Editing a nanobody against bacterial ribose 5-phosphate isomerase B

This site on bacterial ribose 5-phosphate isomerase B mixes acidic and basic side chains with exposed backbone and a little hydrophobic surface. A binder has to replace the water around those polar groups with suitable partners, in a place where a charge that attracts one residue may repel its neighbour.

Target sequence: MTPSRIVFATDHAGYPLKETLKQYLQDKGVDIVDTGAFSEDVVDYPEIMRKGAAAVLEYGCLGIFLGGSGNGEAIAANKVSGIRAAVVWSEETAKLARAHNDANVMCLGGRLIDPDMAKKCSDVFLSTAFEGGRHEKRVKDLE

Starting nanobody: EVQLVESGGGVVQPGGSLRLSCVASRIIVSKVPMAWYRQTPGNQRDWLATIRDDGRTYYADSVKGRFTVSRDNAKNTVYLQMNSLRPEDTALYYCRDLQKDYWGQGTLVTVSS

Here is the predicted structure of the unmutated complex.
Amino acid sequence: MTPSRIVFATDHAGYPLKETLKQYLQDKGVDIVDTGAFSEDVVDYPEIMRKGAAAVLEYGCLGIFLGGSGNGEAIAANKVSGIRAAVVWSEETAKLARAHNDANVMCLGGRLIDPDMAKKCSDVFLSTAFEGGRHEKRVKDLE
Amino acid sequence: EVQLVESGGGVVQPGGSLRLSCVASRIIVSKVPMAWYRQTPGNQRDWLATIRDDGRTYYADSVKGRFTVSRDNAKNTVYLQMNSLRPEDTALYYCRDLQKDYWGQGTLVTVSS
């Protein structure tokens, strides 16, 4: 089932793609928790990523974090205990982030990924369940 | 409508422990994310802990290692075990259904000498 709630967080570079994906998912009935940024003005992205990460944990839901390449966002998010952020650039990387790694945050590079691919990645990320089984112990050990 | 009833609050000395209960009706606690919050006068409610439908738990940094959220599916009840309590833990404690955003009435915890 499609999750009912998603957290967004972005720096200024990911802002246009965030707004595109936000509208796309809202049109599909997804409840959006948007922790910023709210413009293309340069921002302090580590604080925004921490707020987004906290919201993911609070609501027990998935998150989509965006930046220029997504790398800084993933690094910042992964400093927060309980977050498993993965940089995604294809449907396969979105699927395996969920299926094998129980990623709760997908990070996208707003300067790098095509918006149509970002929509496909979002659909895959939101609809793919963690497989559990042999993966469970490895994932727990990262905590 | 969803009904959440917190209990187990009271007065406890610093270093003490309490277990709060949140009994739910008209939702199934094992099928929705449930969370605990607290509120001091004049402030917004602070998130403390979440238990997901799959049983995974997350904690705010301020309580991690001291508080544990759990549930008993047969009793449709969510718990918050609070250890090593401090005076700053004094607050009204609420549980919340994160799917429909219903709140309980709160139970008061006072940590004082």

All structures and rankings here come from computation, and none reflects a measured affinity.

In the starting model, the binder's Tyr37, Trp47, Thr50 and Tyr58 gather around target Leu57 and Glu58, near the end of a helix. Binder Arg56, Arg96 and Asp101 form salt bridges with target Asp102, Glu58 and Arg5, respectively. Each design below is made from and compared with the reference, meaning the best design so far.

1. K31R and L98Q together rank far better than the starting nanobody. Binder position 31, in CDR1, has no stable target contact as either lysine or arginine. In CDR3, Gln98 keeps the leucine's backbone hydrogen bond to target Arg5 and its packing against target Tyr59, and adds a hydrogen bond to the backbone of target Glu58. Elsewhere, binder Pro33 now meets target Gly60, and binder Thr50 bonds to the backbone of target Leu57. An amide that satisfies exposed backbone is a plausible explanation, but neither edit is tested alone. Both carry forward.

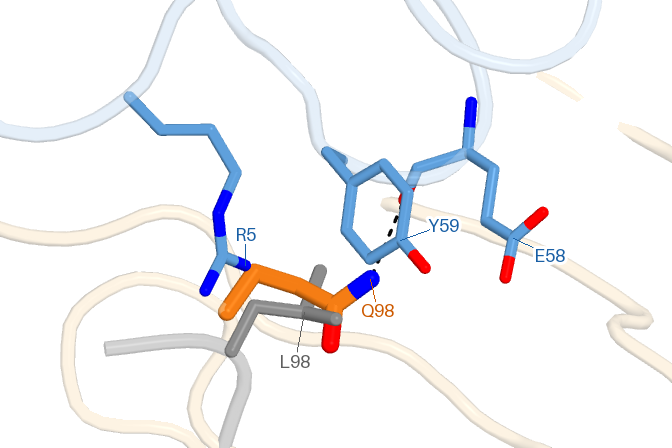
L98Q with target Arg5, Glu58 and Tyr59, showing the old side chain in gray, the new one in orange and target residues in blue. Here and below, any dashes link polar atoms that lie close in one sampled model; the text follows the consensus of the predictions, so the two can differ.

2. P33L makes a far poorer predicted binder. Pro33 in CDR1 rests against target Gly60, whereas the leucine variant cannot be placed with confidence. Glycine allows a close approach to the backbone, which probably suits a compact, rigid ring better than a projecting side chain.

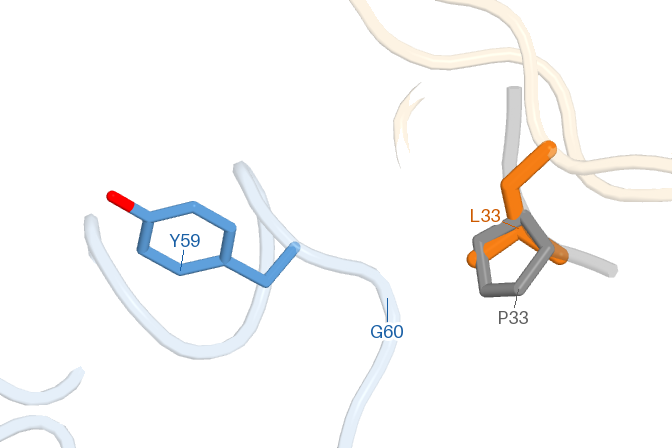
P33L beside target Tyr59 and Gly60.

3. With D101Q, the design ranks far worse. Asp101 in CDR3 forms a salt bridge with target Arg5, although it also lies near target Asp31. Glutamine still touches that arginine but has no charge to pair with it. Losing the bridge seems to outweigh any relief from repulsion, even though binder Arg96 is also no longer close to target Arg5.

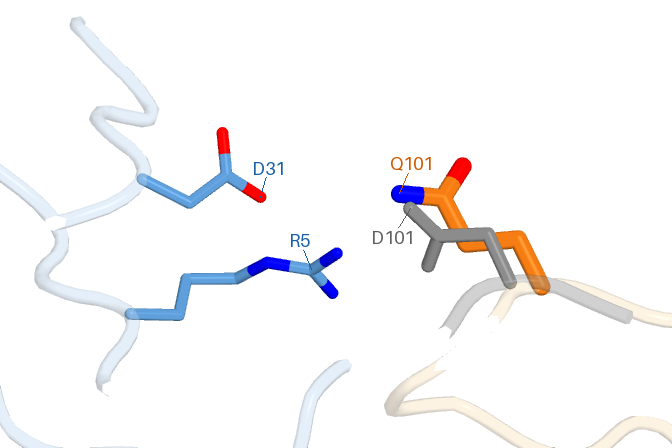
D101Q with target Arg5 and Asp31.

4. T50L ranks much worse than the reference. Thr50 in CDR2 hydrogen-bonds to the backbone of target Leu57 and Glu58 and packs against the latter. With leucine, the nanobody adopts a different pose in which position 50 touches target Gly29. Leucine is larger and has no hydroxyl, so it probably cannot support the original arrangement.

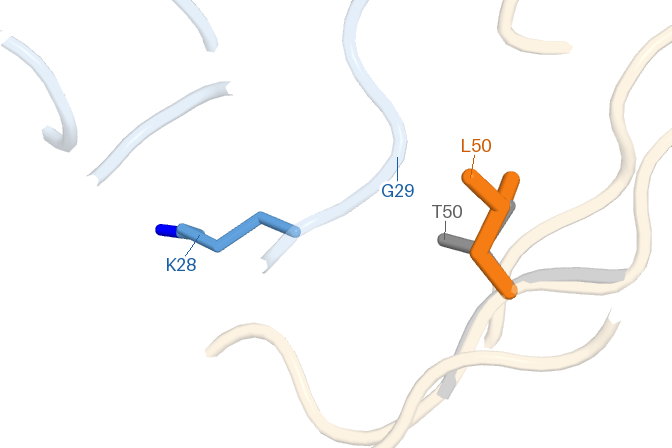
T50L with target Lys28 and Gly29, the old binder overlaid on the new pose.

5. Combining Y58R and D101W gives a far poorer predicted binder. In the reference, binder Tyr58 lies against target Leu57 and Gly82, while binder Asp101 pairs with target Arg5. No reliable pose emerges for the variant. Putting a charge on a packing surface and removing a salt bridge could both hurt, and their effects cannot be separated here.

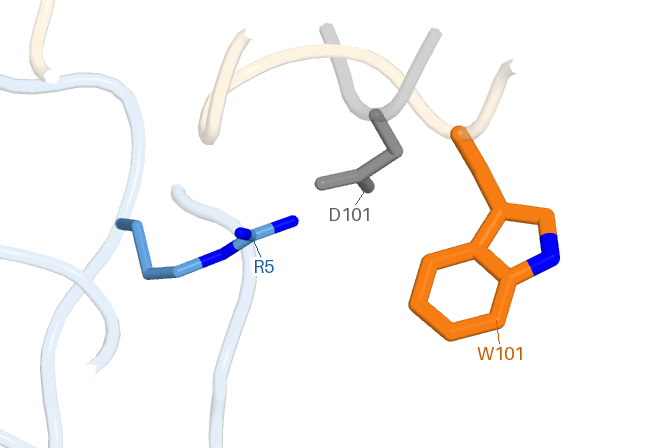
D101W near target Arg5, with the variant overlaid on the earlier pose.

6. D54G ranks better and becomes the reference. Asp54 in CDR2 sits near target Asp102, bringing two negative charges together. Glycine makes no stable target contact, and binder Arg56 gains packing against target Arg84. Removing the repulsion is the likely benefit, although glycine's backbone freedom may also help the loop settle. An edit can thus help without making a contact of its own.

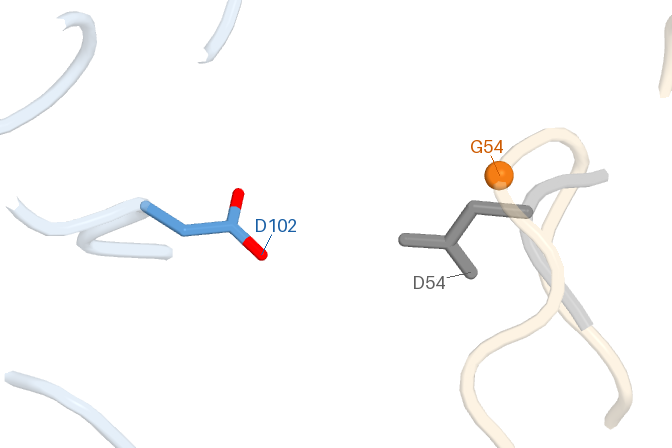
D54G beside target Asp102.

7. R52K ranks far worse. Arg52 in CDR2 touches target Gly60 and forms a salt bridge with target Asp102, while lying near the positive target Arg84. Lysine keeps the charge, yet the model finds no convincing placement. Positive charge alone is apparently insufficient, perhaps because lysine cannot reproduce the geometry of arginine's flat guanidinium group.

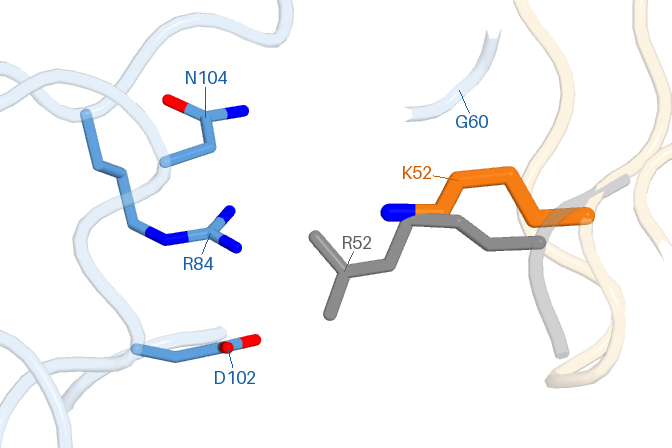
R52K among target Gly60, Arg84, Asp102 and Asn104.

8. The P33N design is a much poorer predicted binder. It gives up the proline that meets target Gly60, and its pose is uncertain. Since a polar and a hydrophobic replacement both fare badly, proline's shape or its restraint on CDR1 probably matters more than polarity.

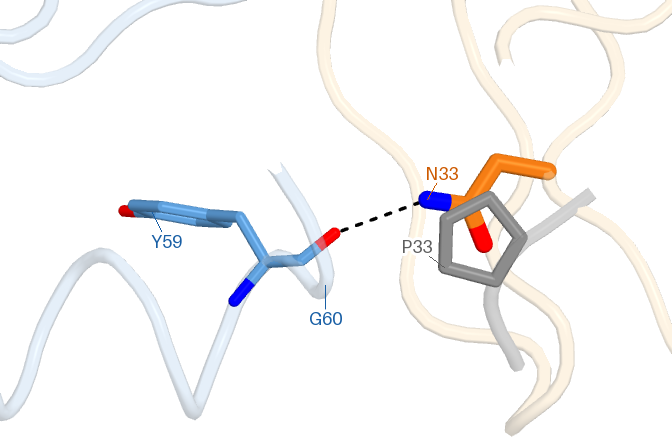
P33N with target Tyr59 and Gly60.

9. R96F ranks far worse. In the reference, Arg96 of CDR3 no longer shows its starting salt bridge to target Glu58 and simply lies near target Arg5. Removing that like charge might seem helpful, but the phenylalanine variant has no dependable pose. The contacts do not explain this result.

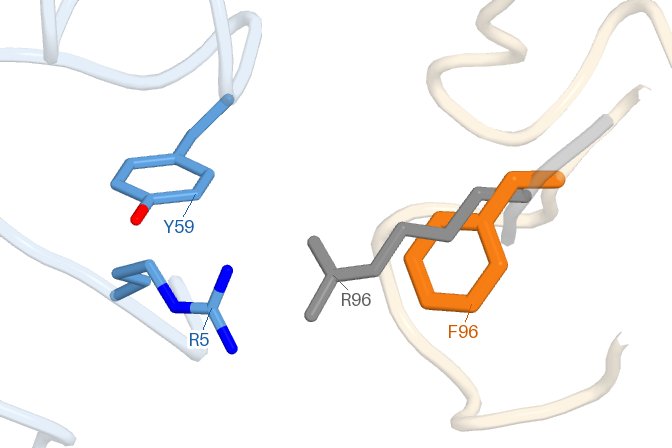
R96F near target Arg5 and Tyr59.

10. T50E paired with R56K yields a far poorer predicted binder. Binder Thr50 normally bonds to the target backbone, while binder Arg56 lies against target Arg84 and bridges to target Asp102 and Glu136. The variant cannot be positioned reliably. A charged glutamate cannot donate a hydrogen bond as threonine does, and lysine may span two acids less well, so either edit could be responsible.

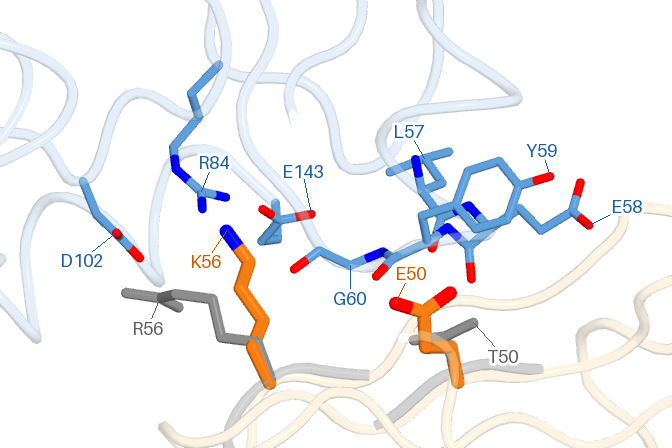
R56K and T50E overlaid on the earlier pose, with target Leu57, Glu58, Tyr59, Gly60, Arg84, Asp102 and Glu143.

11. T50L, now on the reference carrying D54G, again ranks far worse. It removes the hydroxyl suited to the backbone of target Leu57 and Glu58, and this time no trustworthy pose appears. The change nearby in CDR2 has not made leucine tolerable.

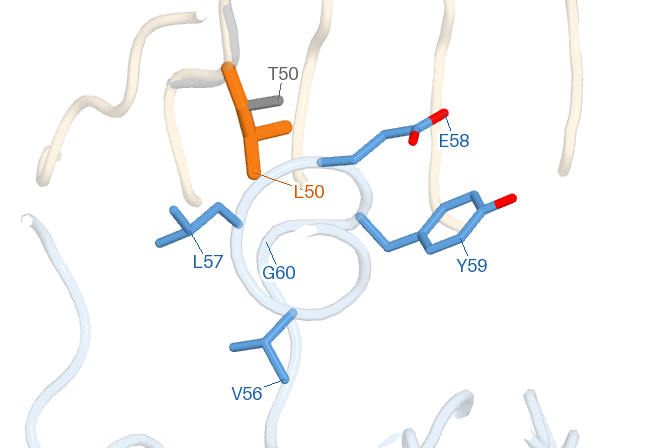
T50L overlaid on the earlier pose, with target Val56 through Gly60.

12. Together, R52Q and R56Y rank much worse. Both binder arginines form salt bridges with target Asp102, and Arg56 also reaches target Glu136. With two neutral replacements, the binding mode is unresolved. Leaving those acids without partners is a reasonable explanation, though neither edit can be blamed individually.

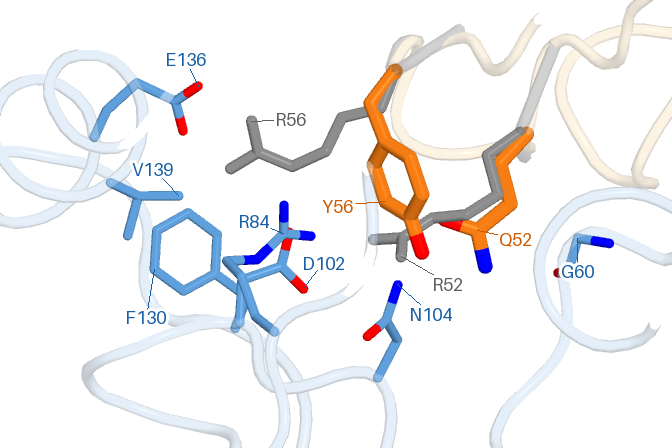
R56Y and R52Q overlaid on the earlier pose, with target residues including Arg84, Asp102 and Glu136.

13. R96N produces a far poorer predicted binder. Binder Arg96 lies near target Arg5, whereas asparagine has no persistent target contact. Binder Asp101 also loses its salt bridge to target Arg5, along with its proximity to target Asp31. Arg96 may therefore help organize CDR3 for that bridge, an indirect role that would also fit the phenylalanine result.

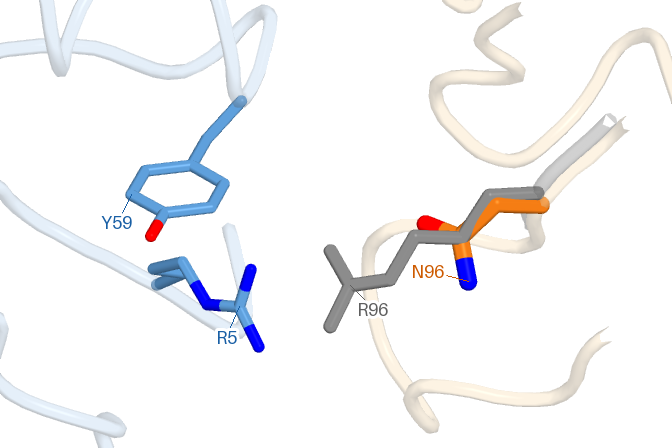
R96N near target Arg5 and Tyr59.

14. R52S ranks better and is carried forward. Serine only grazes target Gly60, giving up both the arginine's salt bridge to target Asp102 and its closeness to target Arg84. Binder Thr50 regains packing against target Glu58. A small neutral residue may ease crowding and repulsion while binder Arg56 still serves the acid. That reading fits the other variants, since lysine stays long and charged, and glutamine comes with the loss of Arg56.

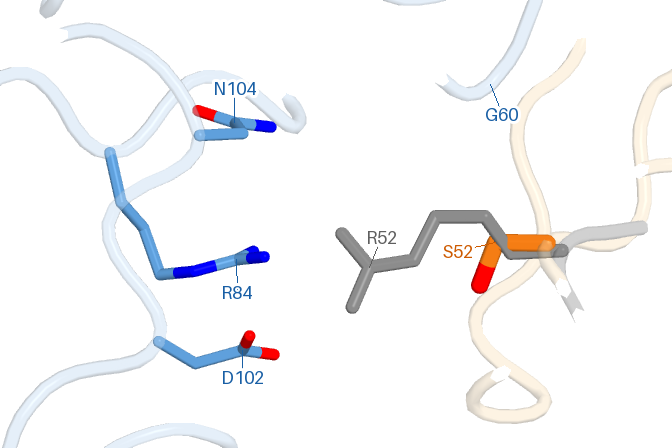
R52S among target Gly60, Arg84, Asp102 and Asn104.

15. With T50Q, the nanobody is a far poorer predicted binder. Binder Thr50 bonds to the backbone of target Leu57 and Glu58, and the glutamine variant has no well-defined pose. Glutamine can donate hydrogen bonds, so polarity seems insufficient. Like leucine and glutamate, it is probably too long for this close approach.

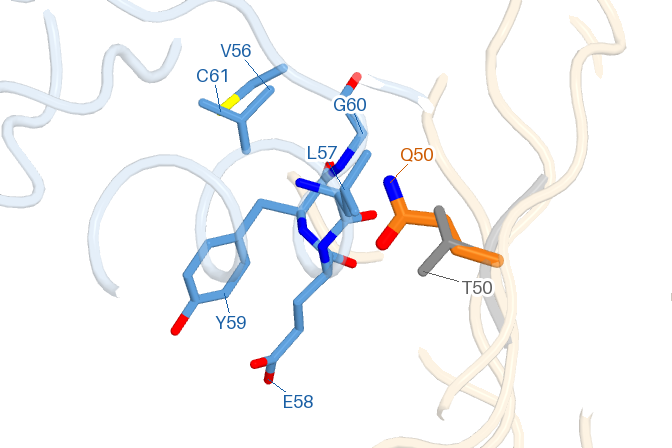
T50Q overlaid on the earlier pose, with target Val56 through Cys61.

16. Q99F leaves the ranking essentially unchanged, and the reference keeps glutamine. Either side chain at this CDR3 position rests against target Ser4. The contact appears undemanding, with little for an aromatic ring to gain from a small polar neighbour.

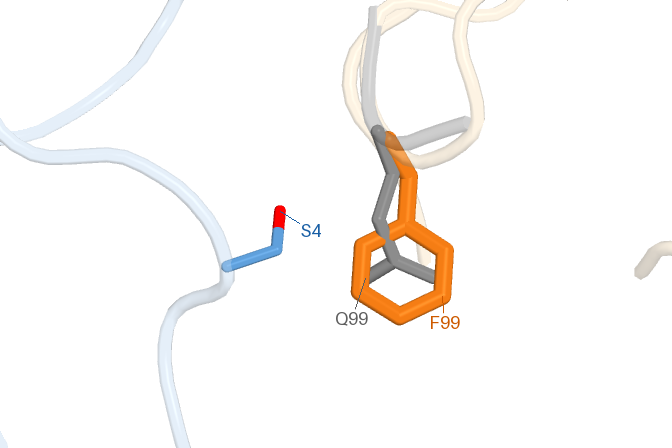
Q99F beside target Ser4.

The best design overall is design 14, which carries K31R, R52S, D54G and L98Q. It ranks far better than the start, and its interface is predicted with confidence.

Final nanobody: EVQLVESGGGVVQPGGSLRLSCVASRIIVSRVPMAWYRQTPGNQRDWLATISDGGRTYYADSVKGRFTVSRDNAKNTVYLQMNSLRPEDTALYYCRDQQKDYWGQGTLVTVSS

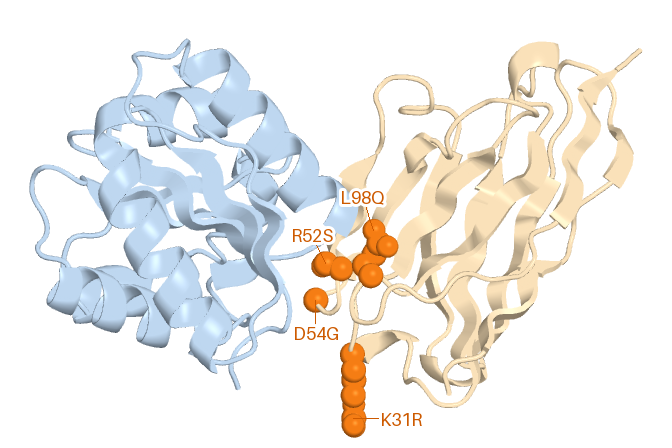
The final complex, with the target in pale blue, the binder in pale orange and side chains that differ from the start as orange spheres.

The predictions favor a binder that fits closely around target Leu57 through Gly60. On the binder, that means aromatic Tyr37, Trp47 and Tyr58 for packing, with Tyr37 also hydrogen-bonding to target Glu58, plus a compact Pro33 and a short, hydroxyl-bearing Thr50. Binder Gln98 adds a bond to the same stretch of backbone, although its benefit is seen only alongside K31R.

Around this core, the favored designs keep binder Asp101 facing target Arg5, binder Arg96 as its probable support, and binder Arg56 reaching target Asp102 and Glu136. Small neutral residues are preferred at binder positions 52 and 54, while position 99 accepts either glutamine or phenylalanine. The predictions argue against longer side chains at 50, lysine at 52, an acid at 54, and replacing Pro33, Arg96 or Asp101.